The target is a nucleotide pyrophosphohydrolase from Clostridia, possibly just one domain of it: MRTQEEIMQKVNYYKKKLADAMEEKEEFAGTSYPELDLIIFSLVDKLEALLWVLEIDLPEGDILDRIVGINH

The starting binder was an antibody Fv, numbered here sequentially along each chain: VH: QVQLQQSGAELVKPGASVKLSCKASGYNFTNFDMQWVKQRPGQGLEWIGEIWPRFRKTNYNQKFKGKATLTVDTSSSTAYMQLSSLTSEDSAVYYCANGQIGEFYWGQGTTLTVSS VL: DVVMTQTPLSLPVSLGDQASISCRSSQSVLVKKGFNALHWYLQKPGQSPKLLIYKASDRLSGVPDRFSGSGSGTDFTLKISRVEAEDLGVYFCSQSSRGTVTFGGGTKLEIK

Predicted complex (target, then binder):
Amino acid sequence: MRTQEEIMQKVNYYKKKLADAMEEKEEFAGTSYPELDLIIFSLVDKLEALLWVLEIDLPEGDILDRIVGINH
Amino acid sequence: QVQLQQSGAELVKPGASVKLSCKASGYNFTNFDMQWVKQRPGQGLEWIGEIWPRFRKTNYNQKFKGKATLTVDTSSSTAYMQLSSLTSEDSAVYYCANGQIGEFYWGQGTTLTVSS
Amino acid sequence: DVVMTQTPLSLPVSLGDQASISCRSSQSVLVKKGFNALHWYLQKPGQSPKLLIYKASDRLSGVPDRFSGSGSGTDFTLKISRVEAEDLGVYFCSQSSRGTVTFGGGTKLEIK
Repeated sequence: MRTQEEIMQKVNYYKKKLADAMEEKEEFAGTSYPELDLIIFSLVDKLEALLWVLEIDLPEGDILDRIVGINH
Repeated sequence: QVQLQQSGAELVKPGASVKLSCKASGYNFTNFDMQWVKQRPGQGLEWIGEIWPRFRKTNYNQKFKGKATLTVDTSSSTAYMQLSSLTSEDSAVYYCANGQIGEFYWGQGTTLTVSS
Repeated sequence: DVVMTQTPLSLPVSLGDQASISCRSSQSVLVKKGFNALHWYLQKPGQSPKLLIYKASDRLSGVPDRFSGSGSGTDFTLKISRVEAEDLGVYFCSQSSRGTVTFGGGTKLEIK
């Protein structure tokens, strides 16, 4: 079974990849790169699952604020 | 099948605000950006901005910052655009639009007339 | 801003002719991922615009193969190999390479 520390390392890995994907998305208005959107959704889904395992419950909406600390 | 149903035509006075709506159906509303585009005769098409409903993240054309405010209500699958401090330059047809893998959909447009 | 210039402004044709529409950008629309963020729309009279071609050359699902897009960097072309009545209307190019979208001024495809 993975330790809490190993799980958090994976969380930090996916947070970095998510931040990179979101920076890339800013190079496109959202009409031209739907494949990137699917990558971002996959990263968010993986992060939500790992945070659930860590017993970190997040409210609906504003996922970016909860995961990467971006306040809107 | 995907539909974007926009609110009806608006006639408003200068200085007022208006809130236009775009109701989506036939897909998962939160998964894809909603775009807004202005069309005036002789001025062509202008991109106003986009909102990503899942994250409520907005990206505006600098020209429309302060003029347009994009929001969503995910429970009703509806995107909104509020236009403030209306002038005759805001008279146009406004479209919402949504891109998906291999598909792209536009609403029918909402005509806004700003007149004294 | 990236300025998009379309030529011609009006393109009269006979049905069955080949049509060619040019779109030029003031700056390259090639993005870091290595594709050209240049798109083509058709707006028929009384209708909303519809996307035909994205990333310069990729046809949207359901778009006939008589439509083809080509070009790179700053120079792009939309070709229609055999114009049909349903193809008439105004064609717009757009770019999305720098976090904003700008449109060309349009090309009206019409019958001689």

The site was a target loop, Ala29 to Tyr33, and its neighboring helices, including an acidic stretch from Glu23 to Glu27. All structures and binding outcomes here are computational predictions, not assay results.

## Variant 1: light G99D and T100S

In CDR-L3, Gly99 grazed target Glu26 and Glu27, and Thr100 grazed Ala29. With both substitutions, the variant was predicted to associate about as readily as the starting design, which was retained. Both new residues only brushed Ala29, and light Lys33 lost its salt bridge to target Glu24.

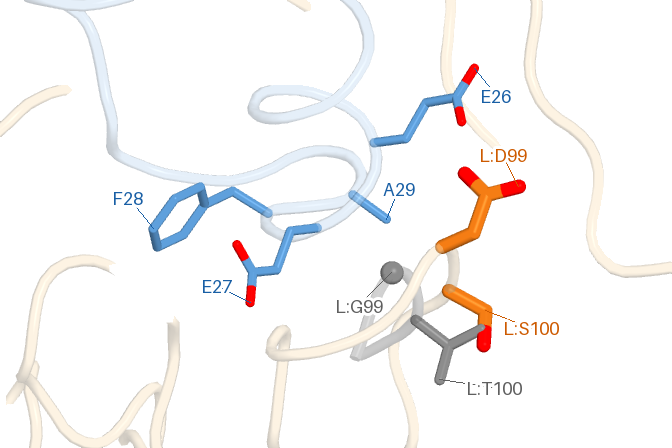
Light G99D and T100S near target Glu26 to Ala29, with old side chains gray, new ones orange and target residues blue. Only one of the repeated predictions is pictured each time, with dashes for its possible hydrogen bonds; the description keeps to bonds found in a majority of the models.

## Variant 2: heavy Q100W

Gln100, in CDR-H3, made slight contact with target Pro34. With tryptophan there, the binder was expected to bind about as strongly, and the substitution was dropped. The ring packed on Pro34, but heavy Ile101 left target Leu38, perhaps canceling the gain.

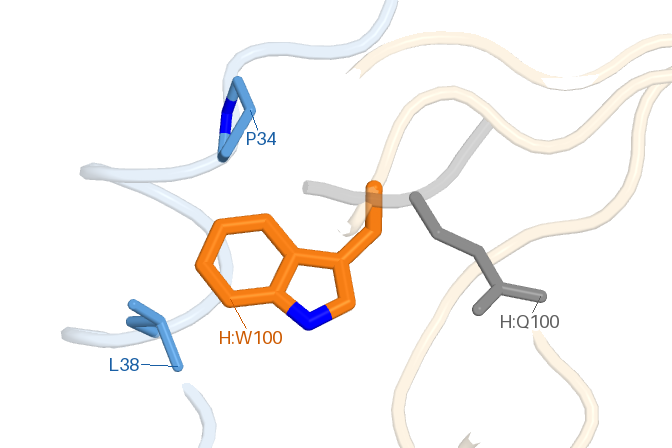
Heavy Q100W with target Pro34 and Leu38.

## Variant 3: light G99K

Gly99 still sat at the fringe of target Glu26 and Glu27. Lysine raised predicted affinity, making this the working design. It packed on Glu26, and both it and light Arg98 formed backbone hydrogen bonds with Glu27. Since aspartate had been tolerated here, these contacts may have mattered more than charge alone.

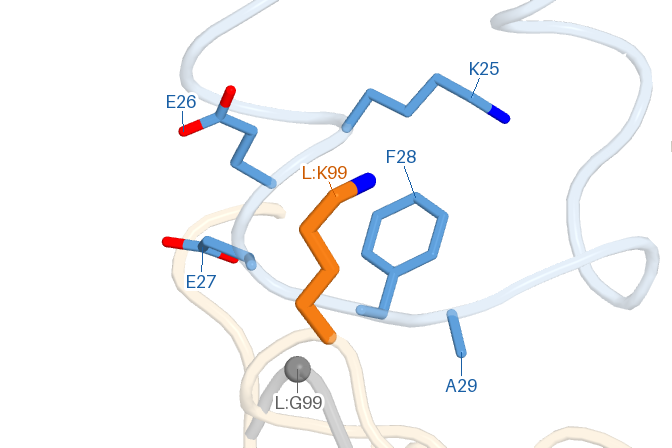
Light G99K with target Lys25 to Ala29.

## Variant 4: heavy F32Y and light S96G

Heavy Phe32 packed on target Pro34, while light Ser96 shared a backbone hydrogen bond with Ala29. Modeled binding improved, and both substitutions were kept. Tyr32 only skimmed target Ser32, and Gly96 preserved the backbone bond. Heavy Asp33 no longer lay close to target Asp37, possibly easing repulsion, but neither substitution could be credited alone.

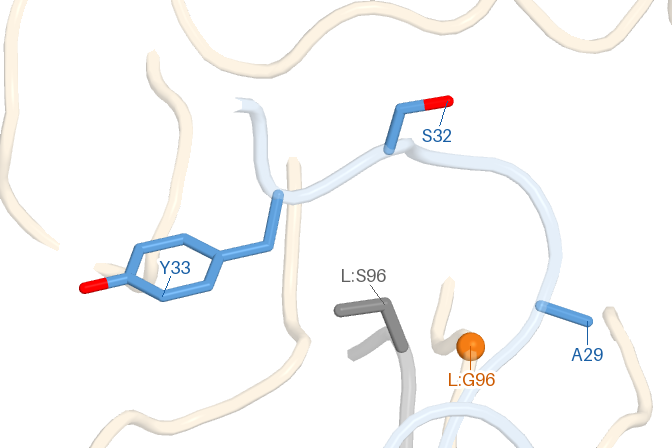
Light S96G with target Ala29, Ser32 and Tyr33.

## Variant 5: heavy N59E and light G96P

Heavy Asn59 brushed target Ala29, the backbone partner of light Gly96. This variant was a far weaker predicted binder and was discarded. It could not be placed reliably on the target. Proline restricts the backbone and cannot donate a hydrogen bond, a plausible cause, though the new glutamate may also have contributed.

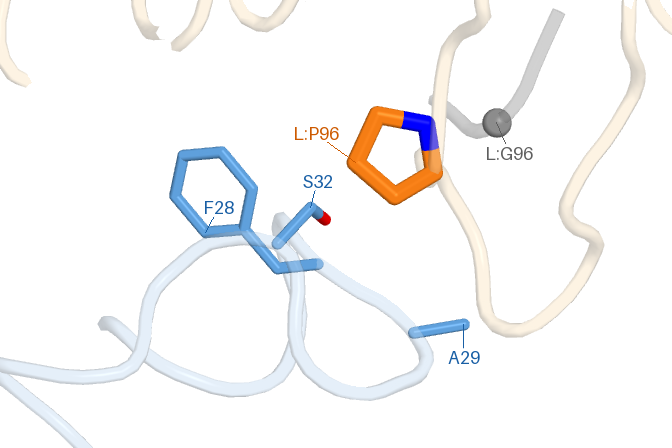
Light G96P with target Phe28, Ala29 and Ser32.

## Variant 6: light S97D

Ser97 lightly touched target Glu27 and Phe28. The aspartate variant was predicted to associate less readily and was set aside. Asp97 just reached Glu27, and light Arg98 lost its backbone bond there. A negative charge beside that glutamate probably unsettled the loop.

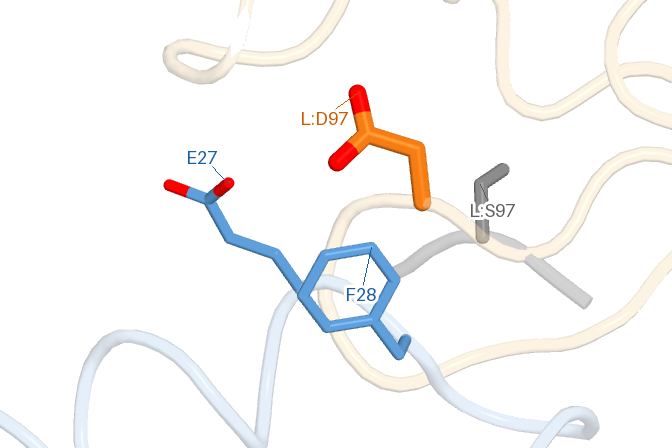
Light S97D with target Glu27 and Phe28.

## Variant 7: heavy W52E and F104S

Trp52 packed against target Lys25, Asp37, Ile40 and Phe41, and Phe104 against Thr31. The substituted binder was expected to bind less strongly and was not kept. Neither new residue held a steady contact, suggesting that small polar groups could not replace the packing of one or both rings.

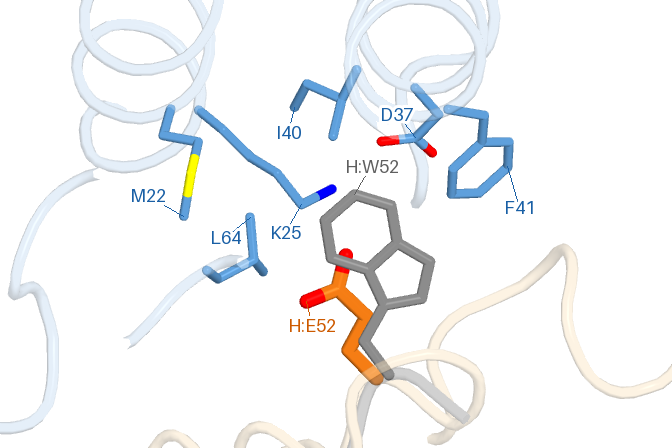
Heavy W52E with target Lys25, Asp37, Ile40, Phe41 and nearby residues.

## Variant 8: light A37N

Ala37, in CDR-L1, had no lasting target contact. Asparagine raised computed affinity and joined the working design. It hydrogen-bonded to the backbone of target Glu27, while heavy Gln35 gained a bond to the Gly30 backbone and heavy Ile101 packed on Phe28. The amide likely supplied an anchor that a methyl group could not.

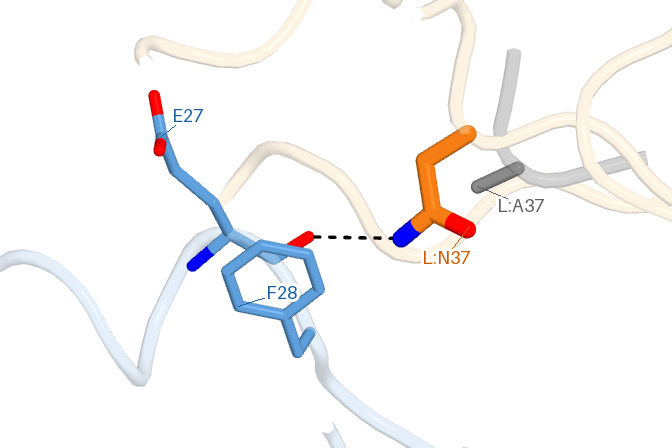
Light A37N with target Glu27 and Phe28.

## Variant 9: heavy I101M

Ile101 packed on target Phe28, Thr31 and Tyr33 and made a backbone bond with Ser32. With methionine, predicted binding held steady, so isoleucine stayed. Met101 kept those contacts and added Pro34; either hydrophobic side chain apparently fit.

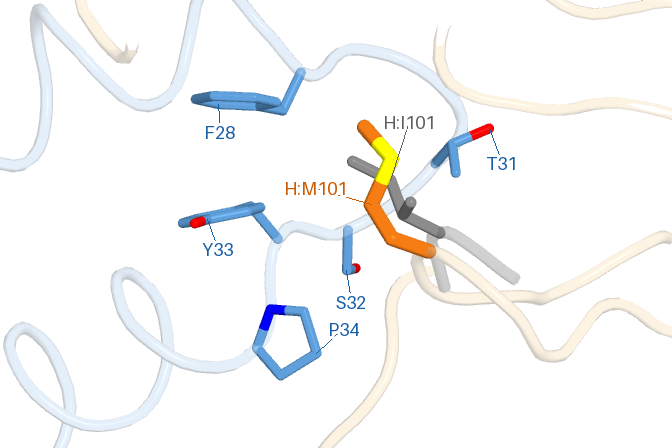
Heavy I101M with target Phe28 and Thr31 to Pro34.

## Variant 10: heavy R54K and I101Y

Arg54 packed on target Phe41 and formed a salt bridge with Asp45, while Ile101 lay against Phe28, Thr31 and Tyr33. The variant was little different in modeled binding and was not adopted. Both positions kept their packing, which perhaps made up for losing the salt bridge and the backbone bond to target Ser32.

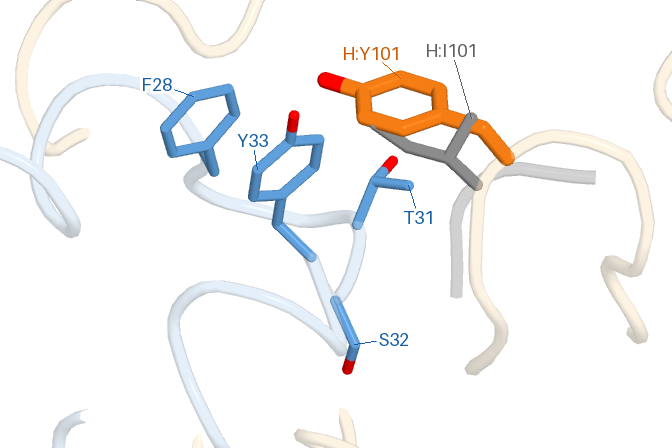
Heavy I101Y with target Phe28, Thr31, Ser32 and Tyr33.

## Variant 11: heavy Q100W and light V31S

Heavy Gln100 now rested on target Ser32 and Pro34, and light Val31 on Glu27 and Phe28. The variant was predicted to associate far less readily and was dropped. Trp100 kept both contacts, but light Ser31 hardly reached Glu27. Lost valine packing seemed the likelier cause, although Q100W had been neutral only in an earlier background.

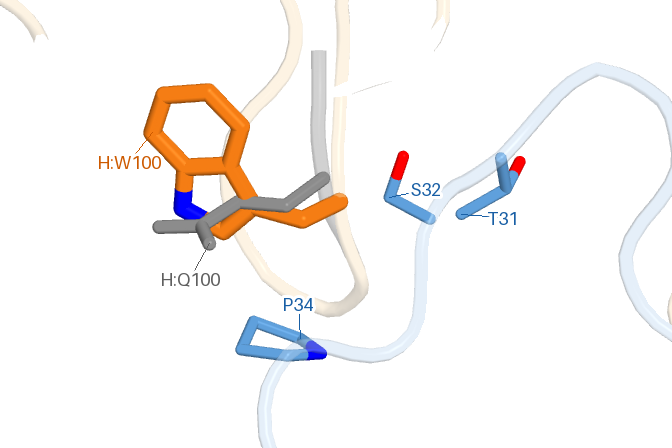
Heavy Q100W with target Thr31, Ser32 and Pro34.

## Variant 12: heavy F104G

Phe104 lay against target Thr31. With glycine, the binder was expected to bind less strongly, so phenylalanine remained. The Thr31 contact vanished, along with some packing by heavy Gln100 and Ile101, suggesting that the ring also supported CDR-H3.

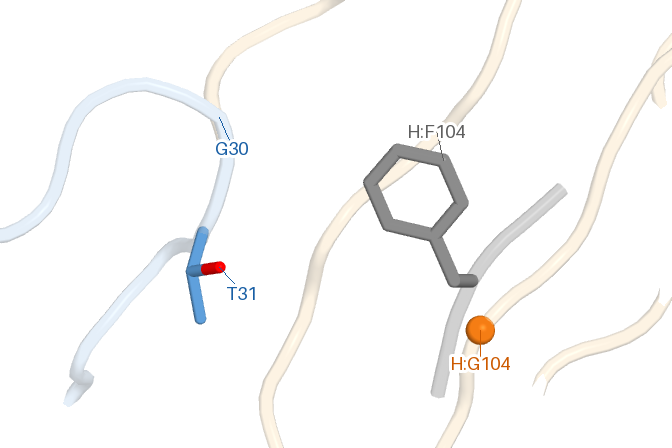
Heavy F104G with target Gly30 and Thr31.

## Variant 13: heavy N31Y and D33S

Asn31 skimmed target Ser32, Asp37 and Phe41; Asp33 had a salt bridge with Lys25 and a backbone bond to Ser32. The pair left predicted affinity near baseline and was not carried forward. Ser33 kept only the backbone bond, while Tyr31 packed on Phe41, possibly compensating.

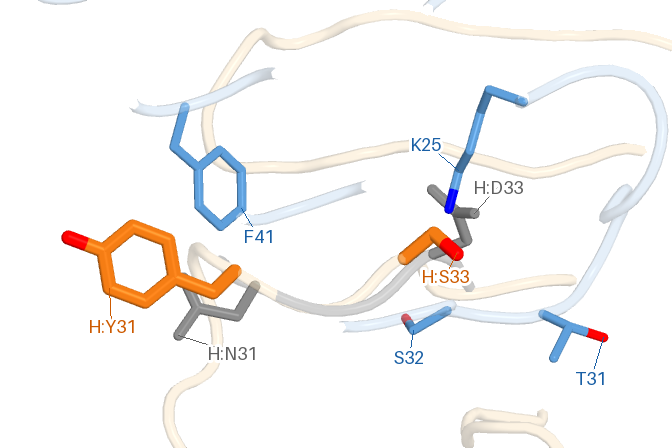
Heavy N31Y and D33S with target Lys25, Thr31, Ser32 and Phe41.

## Variant 14: heavy P53V and I101M

Pro53 had no stable target contact, and Ile101 still touched target Phe28 and Thr31 to Tyr33. Computed binding improved, and both substitutions entered the working design. Val53 stayed off the target, Met101 packed on Phe28 and Thr31, and heavy Trp52 traded Asp37, Ile40 and Phe41 for Glu26. Since I101M alone had been neutral, valine or the combination presumably helped, perhaps by reshaping CDR-H2.

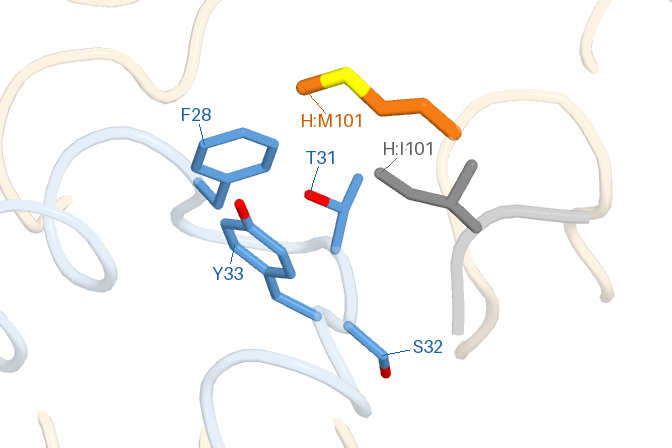
Heavy I101M with target Phe28, Thr31, Ser32 and Tyr33.

## Variant 15: heavy R54I

Arg54 now simply packed on target Phe41. The isoleucine variant was a weaker predicted binder and was set aside. Ile54 touched both Phe41 and Asp37, so lost packing did not explain it. A positive charge, which the earlier lysine preserved, may suit this acidic helix.

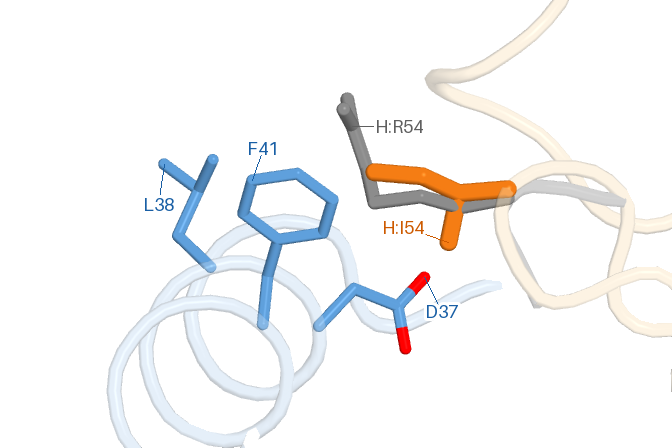
Heavy R54I with target Asp37, Leu38 and Phe41.

## Variant 16: light V101M

Val101, in CDR-L3, packed on target Ala29. The methionine variant was predicted to associate far less readily and was discarded. Met101 only grazed Ala29 and Gly30, and heavy Gln35 lost its Gly30 bond. The longer side chain probably crowded the target loop.

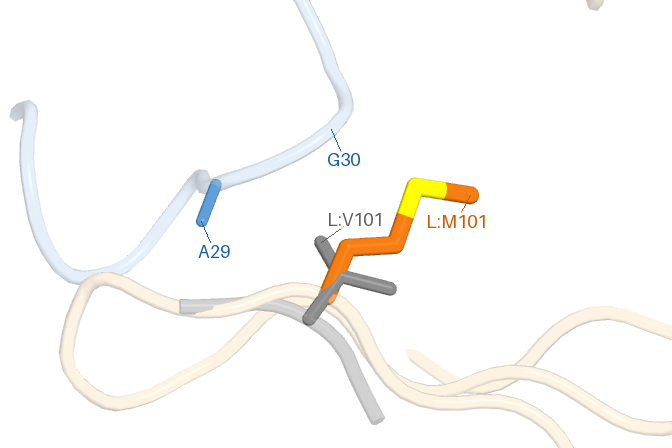
Light V101M with target Ala29 and Gly30.

## Variant 17: heavy D33K

Asp33 paired with target Lys25, bonded to Ser32 through its backbone and again lay near Asp37. With lysine, the binder was expected to bind less strongly, so aspartate stayed. Lys33 gained hydrogen bonds to the Phe28 and Thr31 backbone but sat close to Lys25. Serine had been tolerated alongside N31Y, so repulsion was a likelier cause than the lost salt bridge alone.

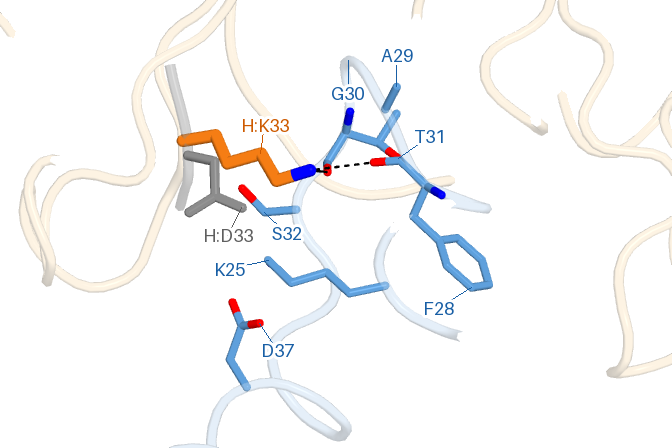
Heavy D33K with target Lys25, Phe28 to Ser32, and Asp37.

## Variant 18: heavy E50Y

Glu50 hydrogen-bonded to the backbone of target Gly30. Tyrosine sharply lowered predicted affinity and was not kept. It lost that bond and merely brushed Lys25, while other CDR-H2 contacts shifted. The ring was probably too bulky for this polar spot.

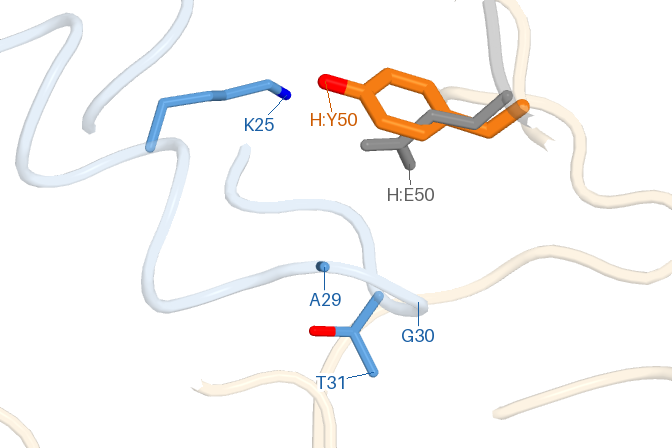
Heavy E50Y with target Lys25 and Ala29 to Thr31.

## What the target wants

The best design was variant 14, carrying heavy F32Y, P53V and I101M with light A37N, S96G and G99K. Its predicted binding was far better than the starting design's, with a confidently modeled interface: VH: QVQLQQSGAELVKPGASVKLSCKASGYNFTNYDMQWVKQRPGQGLEWIGEIWVRFRKTNYNQKFKGKATLTVDTSSSTAYMQLSSLTSEDSAVYYCANGQMGEFYWGQGTTLTVSS VL: DVVMTQTPLSLPVSLGDQASISCRSSQSVLVKKGFNNLHWYLQKPGQSPKLLIYKASDRLSGVPDRFSGSGSGTDFTLKISRVEAEDLGVYFCSQGSRKTVTFGGGTKLEIK

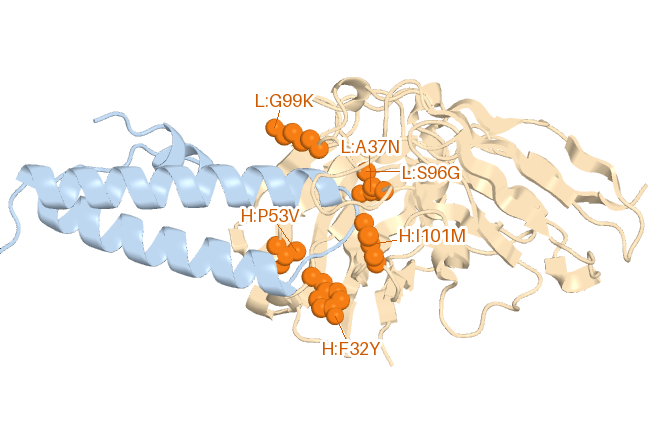
The final complex, with the target pale blue, the binder pale orange and side chains that differ from the start as orange spheres.

The predictions favor a close fit to the target's backbone: light Asn37 bonding to Glu27, light Gly96 to Ala29, and heavy Gln35 and Glu50 to Gly30. Around those anchors, they favor compact valines at light 31 and 101, an aromatic ring at heavy 104 and probably 52, and a sizable hydrophobic residue at heavy 101. Lysine suits light 99, beside target Glu26, and a positive charge appears to suit heavy 54.

They disfavor added bulk at heavy 50 or light 101, stripping away packing side chains, and probably proline at light 96. Like charges also fared poorly in the models, both aspartate at light 97 near target Glu27 and lysine at heavy 33 near target Lys25.